A tyrosine on a helix of the target, a DUF4358 domain-containing protein from Eubacteriales, meets two helices of the 64-residue minibinder examined here. Nearby lie an aspartate, a tryptophan, an arginine and a loop of small residues. Every structure and binding effect described below is computed, and none has been measured.

The target sequence is: MTSSVKYIRRACCGALAILSLTACGKSSMSLDPAETVEQMKDKLTFTDQMTVVDMEGALRIYGVDEALVSDCAALRGSGATAENFSVWKTANEQDAEELEDQLENFLQSWIDGYSDYKPEEVPKLESAVLTQEDHYVILCVSADNEAAETYIDDLLDA

The binder starts as: GLPPPSAFAGPGMLFDIYQAVKKYRPPPEEVEALIQAIRDSDWAEADKQDAIKHIEELARRQNQ

Predicted structure:
Amino acid sequence: MTSSVKYIRRACCGALAILSLTACGKSSMSLDPAETVEQMKDKLTFTDQMTVVDMEGALRIYGVDEALVSDCAALRGSGATAENFSVWKTANEQDAEELEDQLENFLQSWIDGYSDYKPEEVPKLESAVLTQEDHYVILCVSADNEAAETYIDDLLDA
Amino acid sequence: GLPPPSAFAGPGMLFDIYQAVKKYRPPPEEVEALIQAIRDSDWAEADKQDAIKHIEELARRQNQ
């Protein structure tokens, strides 16, 4: 018998204890993408004029599989900057993981495009905040992604 | 083909129009027609200047 088996079960028992408490509430994270986009528009650092984009527009801009997306909303600048922000809701955590991978493809596509158009914007894309929590994904390309990460972490951990 | 400026109007238009010119590699006369259509559009003046500057630079590189 190995102590790794008992450690795994102790971690699972710890998770089960958390699970018995969280079955009542903490696993029920809930964000409204449109409301979150409106709130974050004033908190995030943008140098561009940012426009609210609904779900149909966001699906078109980001080129993601709509079958993964239950709800979403975005901010997009004029295109003179690479600045954008989006909040995504999926049916489950596995779909959020796949959506995050698709948004990594979006980031690479725009890194390639801005490298030619306006290479000074590429650092913003390379330092983008892309994170998953539960069945949500958030992507931020701003003028201050370090500050954006703090705001997004607070939003997701609140 | 290359869409008119009104097809790009709205968020992201400056990047989207640049990428369209890059993709289609229009001949010089079509580039000049696009630039004139941008000048004649209802876009904000700063957006017109940004688009025209970058389209001209791109077209110059594409002819080298």
């Amino acid at each position: 018998m190995t102590s790794s088996v008992k450690y795994i079960r102790r971690a699972c028992c710890g998770a089960l204890a958390i699970l018995s408490l969280t079955a009542c509430g903490k696993s029920s994270m809930s964000l409204d993408p449109a409301e979150t986009v409106e709130q974050m528009k004033d908190k995030l650092t943008f140098t561009d004029q940012m426009t609210v984009v609904d779900m149909e527009g966001a699906l078109r801009i980001y080129g993601v599989d709509e079958a993964l997306v239950s709800d979403c909303a975005a901010l997009r600048g004029s295109g003179a900057t690479a600045e954008n922000f989006s909040v995504w809701k999926t049916a489950n955590e596995q779909d959020a993981e796949e959506l995050e991978d698709q948004l990594e493809n979006f980031l690479q596509s725009w890194i390639d495009g801005y490298s030619d158009y306006k290479p000074e914007e590429v650092p913003k894309l390379e330092s983008a905040v892309l994170t998953q929590e539960d069945h949500y994904v958030i992507l931020c390309v701003s003028a201050d992604n370090e500050a954006a990460e703090t705001y997004i972490d607070d939003l997701l951990d609140a | 083909g290359l869409p008119p400026p009104s097809a790009f109007a709205g968020p992201g238009m400056l990047f989207d129009i640049y990428q369209a010119v890059k993709k289609y590699r229009p001949p010089p006369e079509e580039v000049e027609a696009l630039i004139q259509a941008i000048r004649d559009s209802d876009w904000a003046e700063a957006d017109k200047q940004d688009a025209i500057k970058h389209i001209e630079e791109l077209a110059r590189r594409q002819n080298q």

At the start, binder Pro11 rests against the target's Thr51, Val53 and Arg76. The backbone of binder residues 12 to 14 hydrogen-bonds to the backbone of target Gly77 and Ser78. On the binder's first helix, Phe15 lies among target Gly79, Trp110, Gly113, Tyr114 and Tyr117, while Asp16 pairs with target Arg76, and Tyr18 and Lys22 engage target Asp116. From the third helix, Asp50, His54 and Arg61 reach target residues 116 to 118. Each variant is built on the running best and compared with it.

Does D47H/K53E leave binding unchanged? No, predicted binding goes up. Both positions are on the binder's third helix, and neither starts with a lasting target contact. His47 now grazes target Ser78, while Glu53 stays out of the interface. So faint a contact hardly explains the gain, and neither replacement can take the credit alone. Both are carried forward in the new running best.

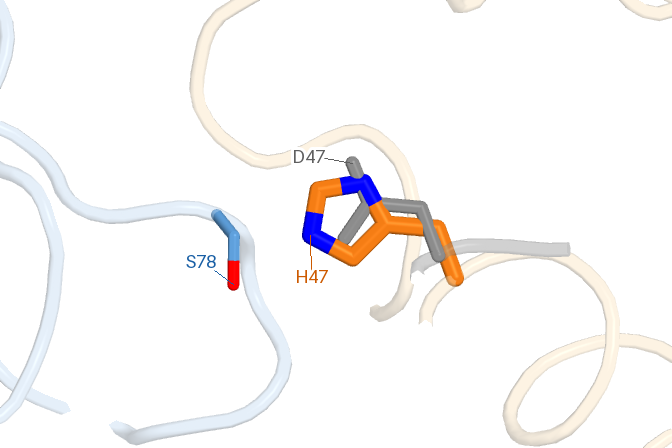
D47H is shown near target Ser78, with the old side chain gray, the new one orange and the target residue blue. Here and below, any dashes link polar atoms that lie close in one sampled model; the description keeps to bonds found in a majority of the models.

Does G12H/L14V/L58F help or hurt? It hurts badly in the prediction, which finds no reliable placement for the binder. In the running best, Gly12 and Leu14 bond to the target loop through their backbones, Leu14 also lies against target Gly79 and Ala80, and Leu58 only brushes target Asp116. Histidine lacks glycine's backbone freedom, and valine is shorter than leucine and less suited to a helix. Either could upset the pairing with the loop, though the three replacements cannot be separated.

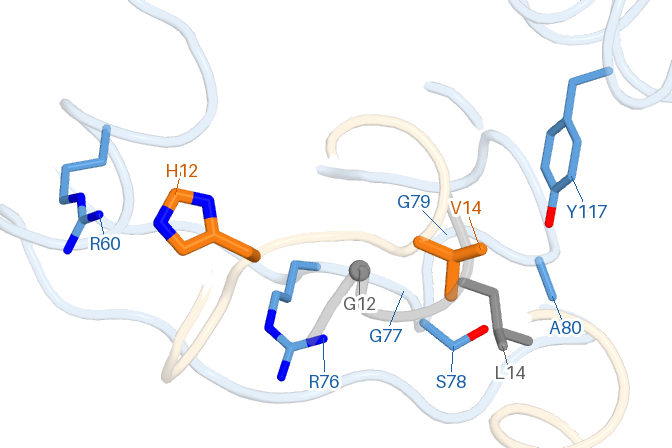
L14V and G12H are shown with target residues including Arg76, Gly77, Ser78, Gly79 and Ala80.

Would the F15V/Y18K/H54I variant bind the target more weakly than the running best, or more strongly? Much more weakly, the prediction says, and the modelled complex is too uncertain to read. All three original binder side chains are rings that touch target Tyr117, and Tyr18 also hydrogen-bonds to target Asp116. Removing them together plausibly strips away much of the packing around the target helix, but does not show which ring matters most.

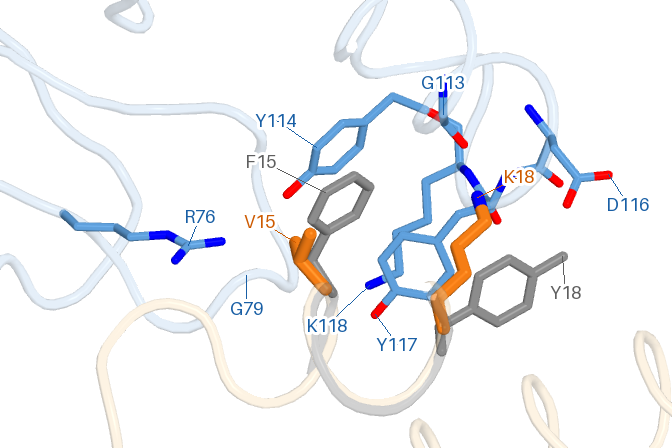
F15V and Y18K, laid onto the earlier design's pose, are shown with target residues including Tyr114, Asp116 and Tyr117.

Is Y18E/D50Y an upgrade? No, it is a large predicted downgrade, with no dependable binding arrangement. Glutamate puts a negative charge where binder Tyr18 bonds to target Asp116, so repulsion is a reasonable suspicion. Meanwhile, binder Asp50 hydrogen-bonds to target Tyr117 and forms a salt bridge with target Lys118, which an uncharged tyrosine cannot reproduce. Either replacement, or both, may be responsible.

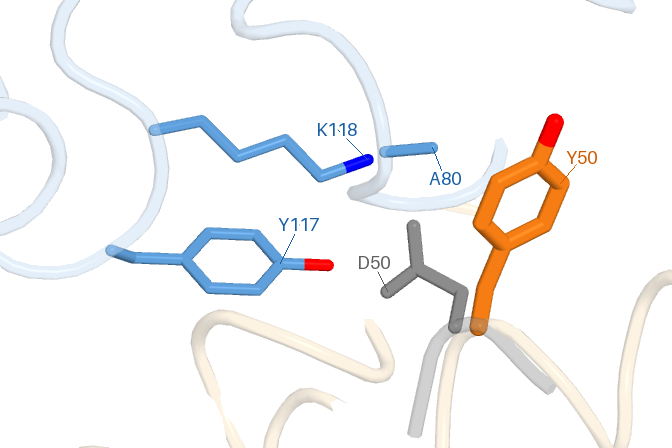
D50Y, laid onto the earlier design's pose, is shown with target Ala80, Tyr117 and Lys118.

Would ordering P11N give me a better binder than I have now? No, a worse one is predicted. The proline's contacts with target Thr51, Val53 and Arg76 give way to a hydrogen bond involving the backbone, between Asn11 and Arg76. Binder Met13 gains contacts with target Arg76 and Trp110, and binder Asp42 bonds to target Gln49. However, Gly12 and Met13 lose their backbone bonds to the target loop, and Leu14 leaves target Ala80. Proline probably helps both by covering the strand surface and by holding the neighboring backbone in register.

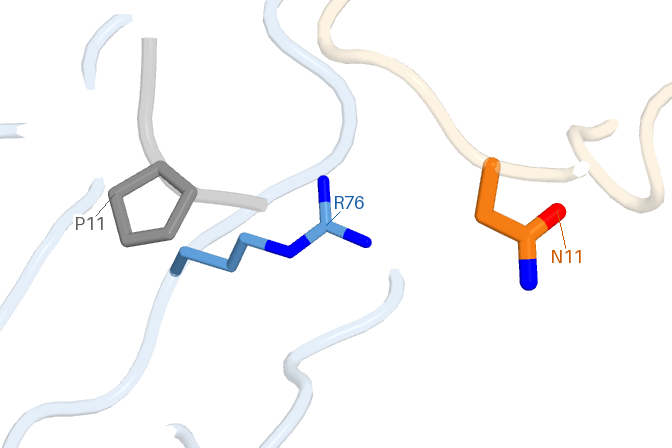
P11N is shown beside target Arg76, with the old binder laid onto the new pose.

What happens to affinity for the target when L14M/Y18F/K22G is introduced? Predicted affinity falls sharply. Met14 only skims target Ser78 and Tyr117, losing leucine's backbone bond and its fit against the loop. Phe18 still meets Tyr117 but has no hydroxyl for target Asp116, and Gly22 gives up the salt bridge to that same aspartate. Binder Pro11 slips from target Val53 and Arg76, and Gly12 trades its bond with target Gly77 for one with Arg76. Although binder Gln19 gains a bond to target Ser109, loosening two parts of the interface at once seems to cost far more.

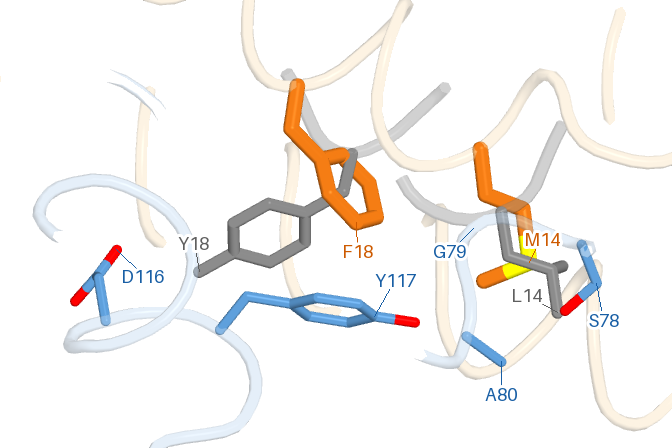
L14M and Y18F are shown with target Ser78, Gly79, Ala80, Asp116 and Tyr117.

Does W43Y leave binding unchanged? No, computed binding goes up. Trp43, in the loop before the binder's third helix, has no consistent target contact, whereas Tyr43 settles against target Gln49 and Ser78. Binder His47 now reaches target Ala80, and His54 bonds to the backbone of target Tyr117, while Asp50 loses its bond to that tyrosine. The smaller ring apparently fits this edge of the site better than tryptophan does. W43Y joins the running best.

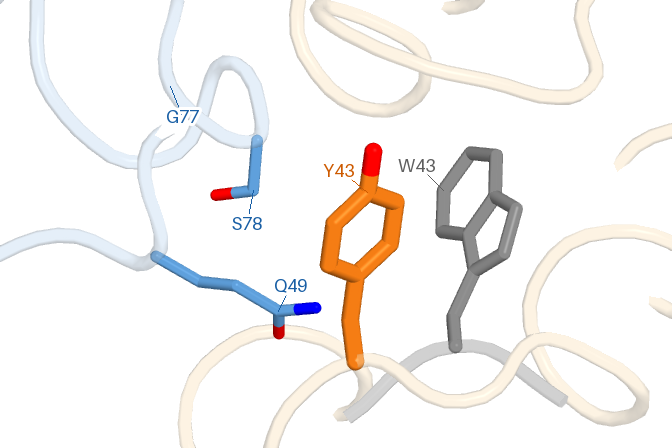
W43Y is shown with target Gln49, Gly77 and Ser78, with the old binder laid onto the new pose.

Does H47L help or hurt? Neither, as far as the prediction can tell. Leu47 touches target Gln49 in place of histidine's contact with target Ala80. Binder Leu14 also loses Ala80, and His54 exchanges its bond to the target Tyr117 backbone for contact with target Lys118. The gains and losses seem to balance, suggesting some latitude at position 47. The running best keeps histidine.

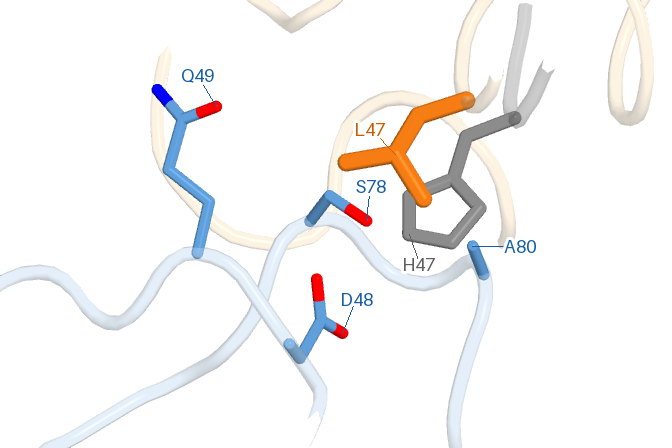
H47L is shown with target Asp48, Gln49, Ser78 and Ala80.

Would the F15L variant bind more weakly than the running best, or more strongly? Far more weakly, according to the prediction. Leu15 still reaches target Gly79, Trp110, Tyr114 and Tyr117, but not Gly113, and binder Tyr18 no longer lies against target Asp116. Because this replacement comes alone, it isolates the value of Phe15. A pocket lined by aromatic rings and glycines likely needs a broad, flat side chain, and leucine touches most of its walls without filling it as well.

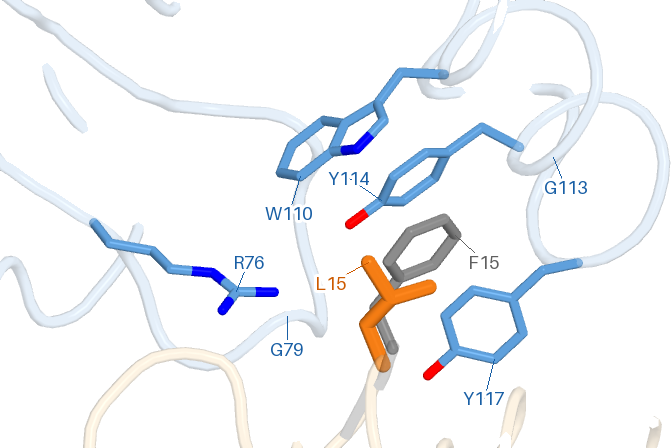
F15L is shown with target residues including Gly79, Trp110, Gly113, Tyr114 and Tyr117.

Is Q49E an upgrade? No, it is predicted to be more of a sidegrade. This is the binder's own Gln49, on its third helix, and neither it nor the glutamate maintains contact with the target. The added charge has no evident partner to attract or repel. The running best stays as it is.

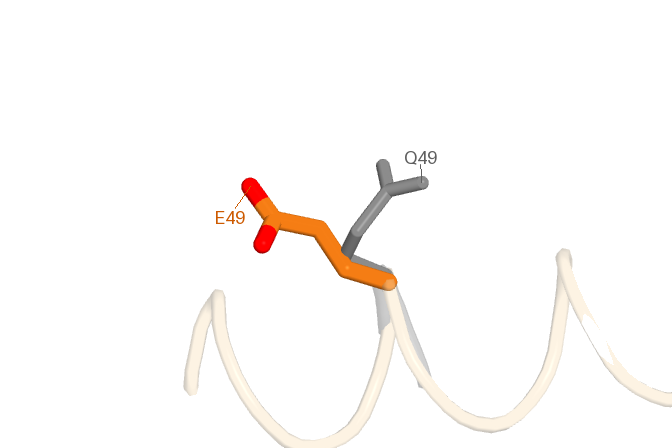
Q49E is shown in the binder, with no target residue close enough to be drawn.

Would ordering A37V/H54K/N63R give me a better binder than I have now? Yes, a better one is expected. Binder positions 37, on the second helix, and 63, near the end of the third, lie away from the target before and after. Lys54 does what histidine did, resting against target Tyr117 and bonding to its backbone, a job suited to a long hydrocarbon stem with a hydrogen-bond donor at its tip. Salt bridges disappear between binder Asp50 and target Lys118 and between binder Arg61 and target Asp116, so these appear dispensable here. The contacts do not account for the improvement, and all three replacements enter the running best together.

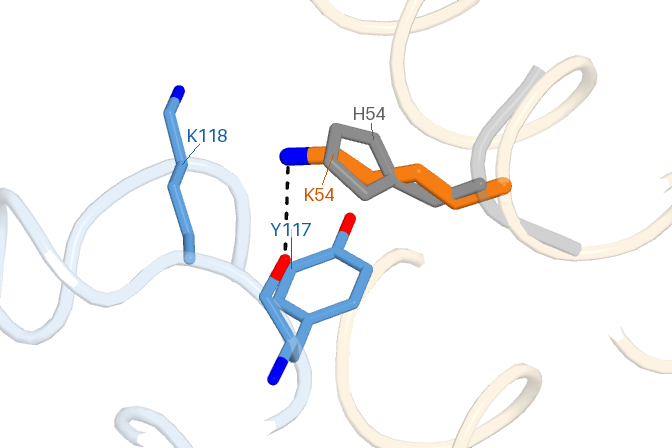
H54K is shown with target Tyr117 and Lys118.

What happens to affinity when P11D/Y18W is introduced? Modelled affinity holds steady. Asp11 loses target Val53 but keeps Thr51 and Arg76, and forms a salt bridge with the arginine. That charge pairing, which asparagine cannot offer, may explain why this variant fares better than P11N. Trp18 still covers target Asp116 and Tyr117, though without tyrosine's hydrogen bond. Binder Leu14 gains a backbone bond to Tyr117, while Lys54 loses its own bond there and meets target Lys118. One replacement could be offsetting the other, and neither is kept.

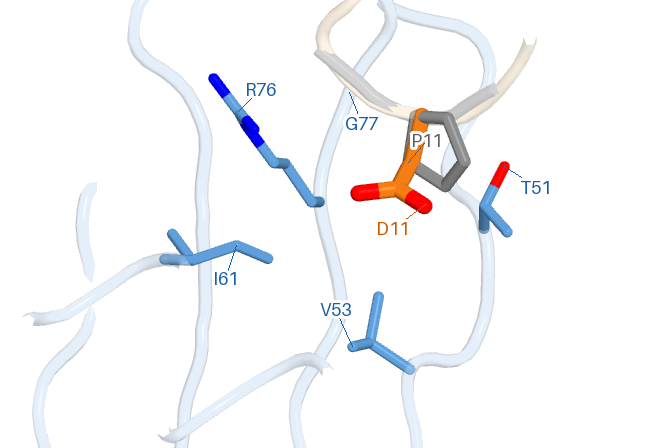
P11D is shown with target residues including Thr51, Val53 and Arg76.

Does P11V/Y18H/A51Y leave binding unchanged? No, predicted binding goes down a long way. Val11 preserves proline's contacts, but His18 retains only target Tyr117 and loses hold of target Asp116. On the binder's third helix, Ala51 just grazes Tyr117, whereas the bulky Tyr51 meets target Ala80, which binder His47 stops touching. Binder Leu14 gains a backbone bond to Tyr117. Losing Asp116 and crowding near Ala80 are both plausible costs, and valine's unchanged contacts do not clear it of blame.

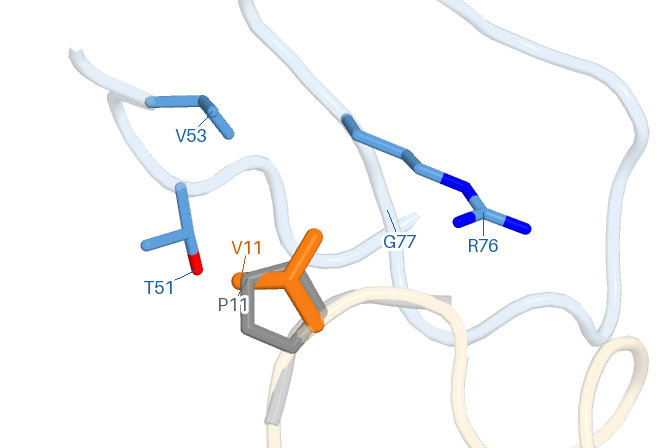
P11V is shown with target Thr51, Val53, Arg76 and Gly77.

Does Y43F help or hurt? Neither, in the computed comparison. Phe43 lies against target Gln49 and Ser78 just as tyrosine does. Taken with W43Y, this suggests that the six-membered ring supplies the benefit and the hydroxyl adds little. Tyr43 remains in the running best.

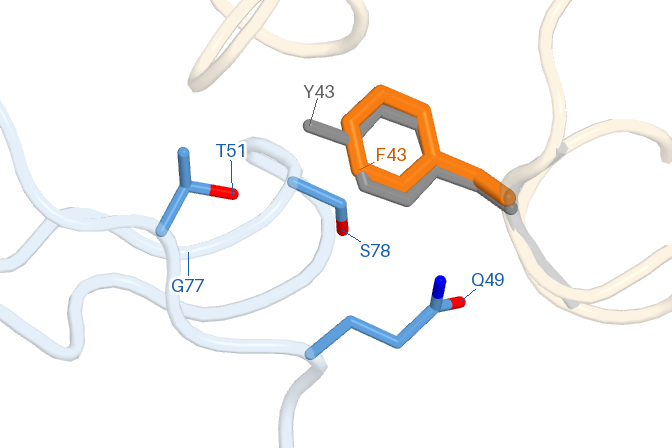
Y43F is shown with target Gln49, Thr51, Gly77 and Ser78.

Would the K22N variant bind more weakly than the running best, or more strongly? Probably neither, as the two are predicted to be roughly equal. The short, neutral Asn22 only brushes target Asp116, giving up lysine's salt bridge, while binder Ala44 gains a backbone bond to target Gln49. Salt bridges near water often contribute little, so the loss of this one is unlikely to explain the earlier result for L14M/Y18F/K22G by itself. Lys22 is retained.

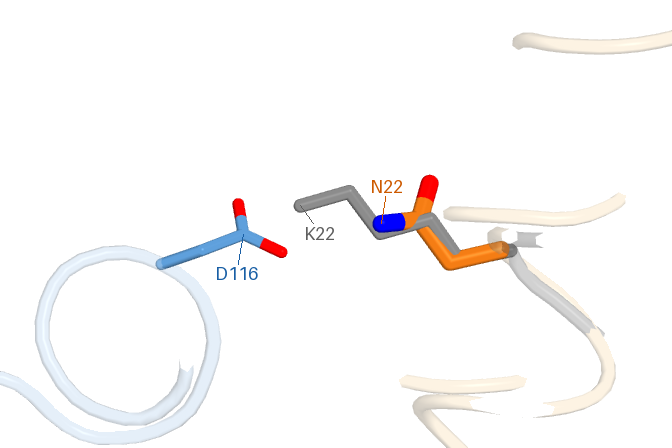
K22N is shown beside target Asp116.

Is M13R/L14I/F15I an upgrade? No, the prediction makes it a steep downgrade. Arg13 and Ile14 preserve the backbone bonds to target Ser78, and Ile14 keeps the loop contacts while adding target Tyr117. Ile15, however, loses target Trp110 and Gly113. Binder Pro11 also leaves target Arg76 and Tyr43 leaves target Gln49, despite new links from binder Asp42 to Gln49 and from Asp50 to target Lys118. Given the F15L result, an underfilled pocket is the leading explanation, although the other replacements may contribute.

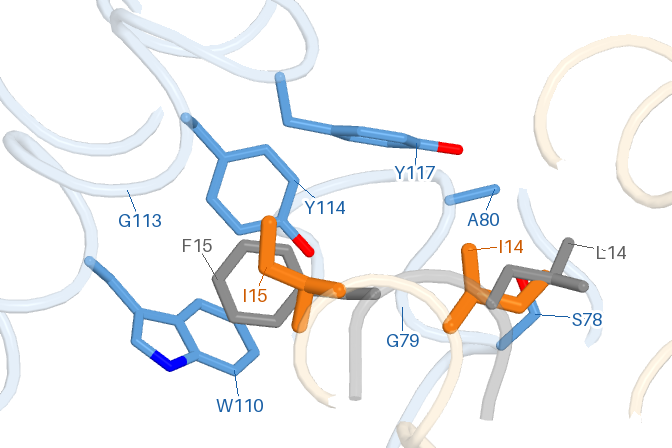
F15I and L14I are shown with target Ser78, Gly79, Ala80, Trp110, Gly113, Tyr114 and Tyr117.

The best design overall carries A37V/W43Y/D47H/K53E/H54K/N63R. It is predicted to bind far better than the start, and its interface is modelled with confidence.

Its sequence is: GLPPPSAFAGPGMLFDIYQAVKKYRPPPEEVEALIQVIRDSDYAEAHKQDAIEKIEELARRQRQ

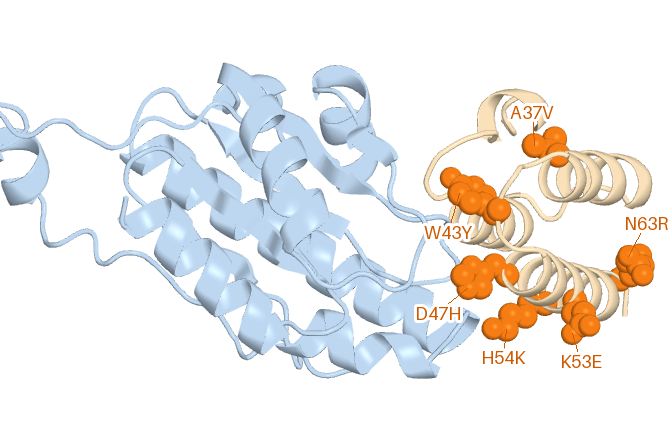
The whole final complex is shown with the target pale blue, the binder pale orange and the side chains that differ from the start as orange spheres.

For this target, the predictions favor phenylalanine at binder position 15, in the pocket formed by target Gly79, Trp110, Gly113, Tyr114 and Tyr117. They favor keeping binder residues 12 to 14 paired with the target's loop backbone, with proline at 11 and leucine at 14. Position 18 appears to want a large aromatic that spans target Asp116 and Tyr117, though it is never varied alone. At the edges, tyrosine or phenylalanine at binder position 43 suits target Gln49 and Ser78, histidine or leucine serves at 47, and lysine or histidine at 54 can bond to the backbone of target Tyr117. The salt bridges from binder positions 22, 50 and 61 seem to matter less than this close fit. The predictions argue against smaller aliphatic side chains at 15, asparagine at 11, tryptophan at 43, and combinations that pull position 18 away from Asp116 or loosen the pairing with the loop.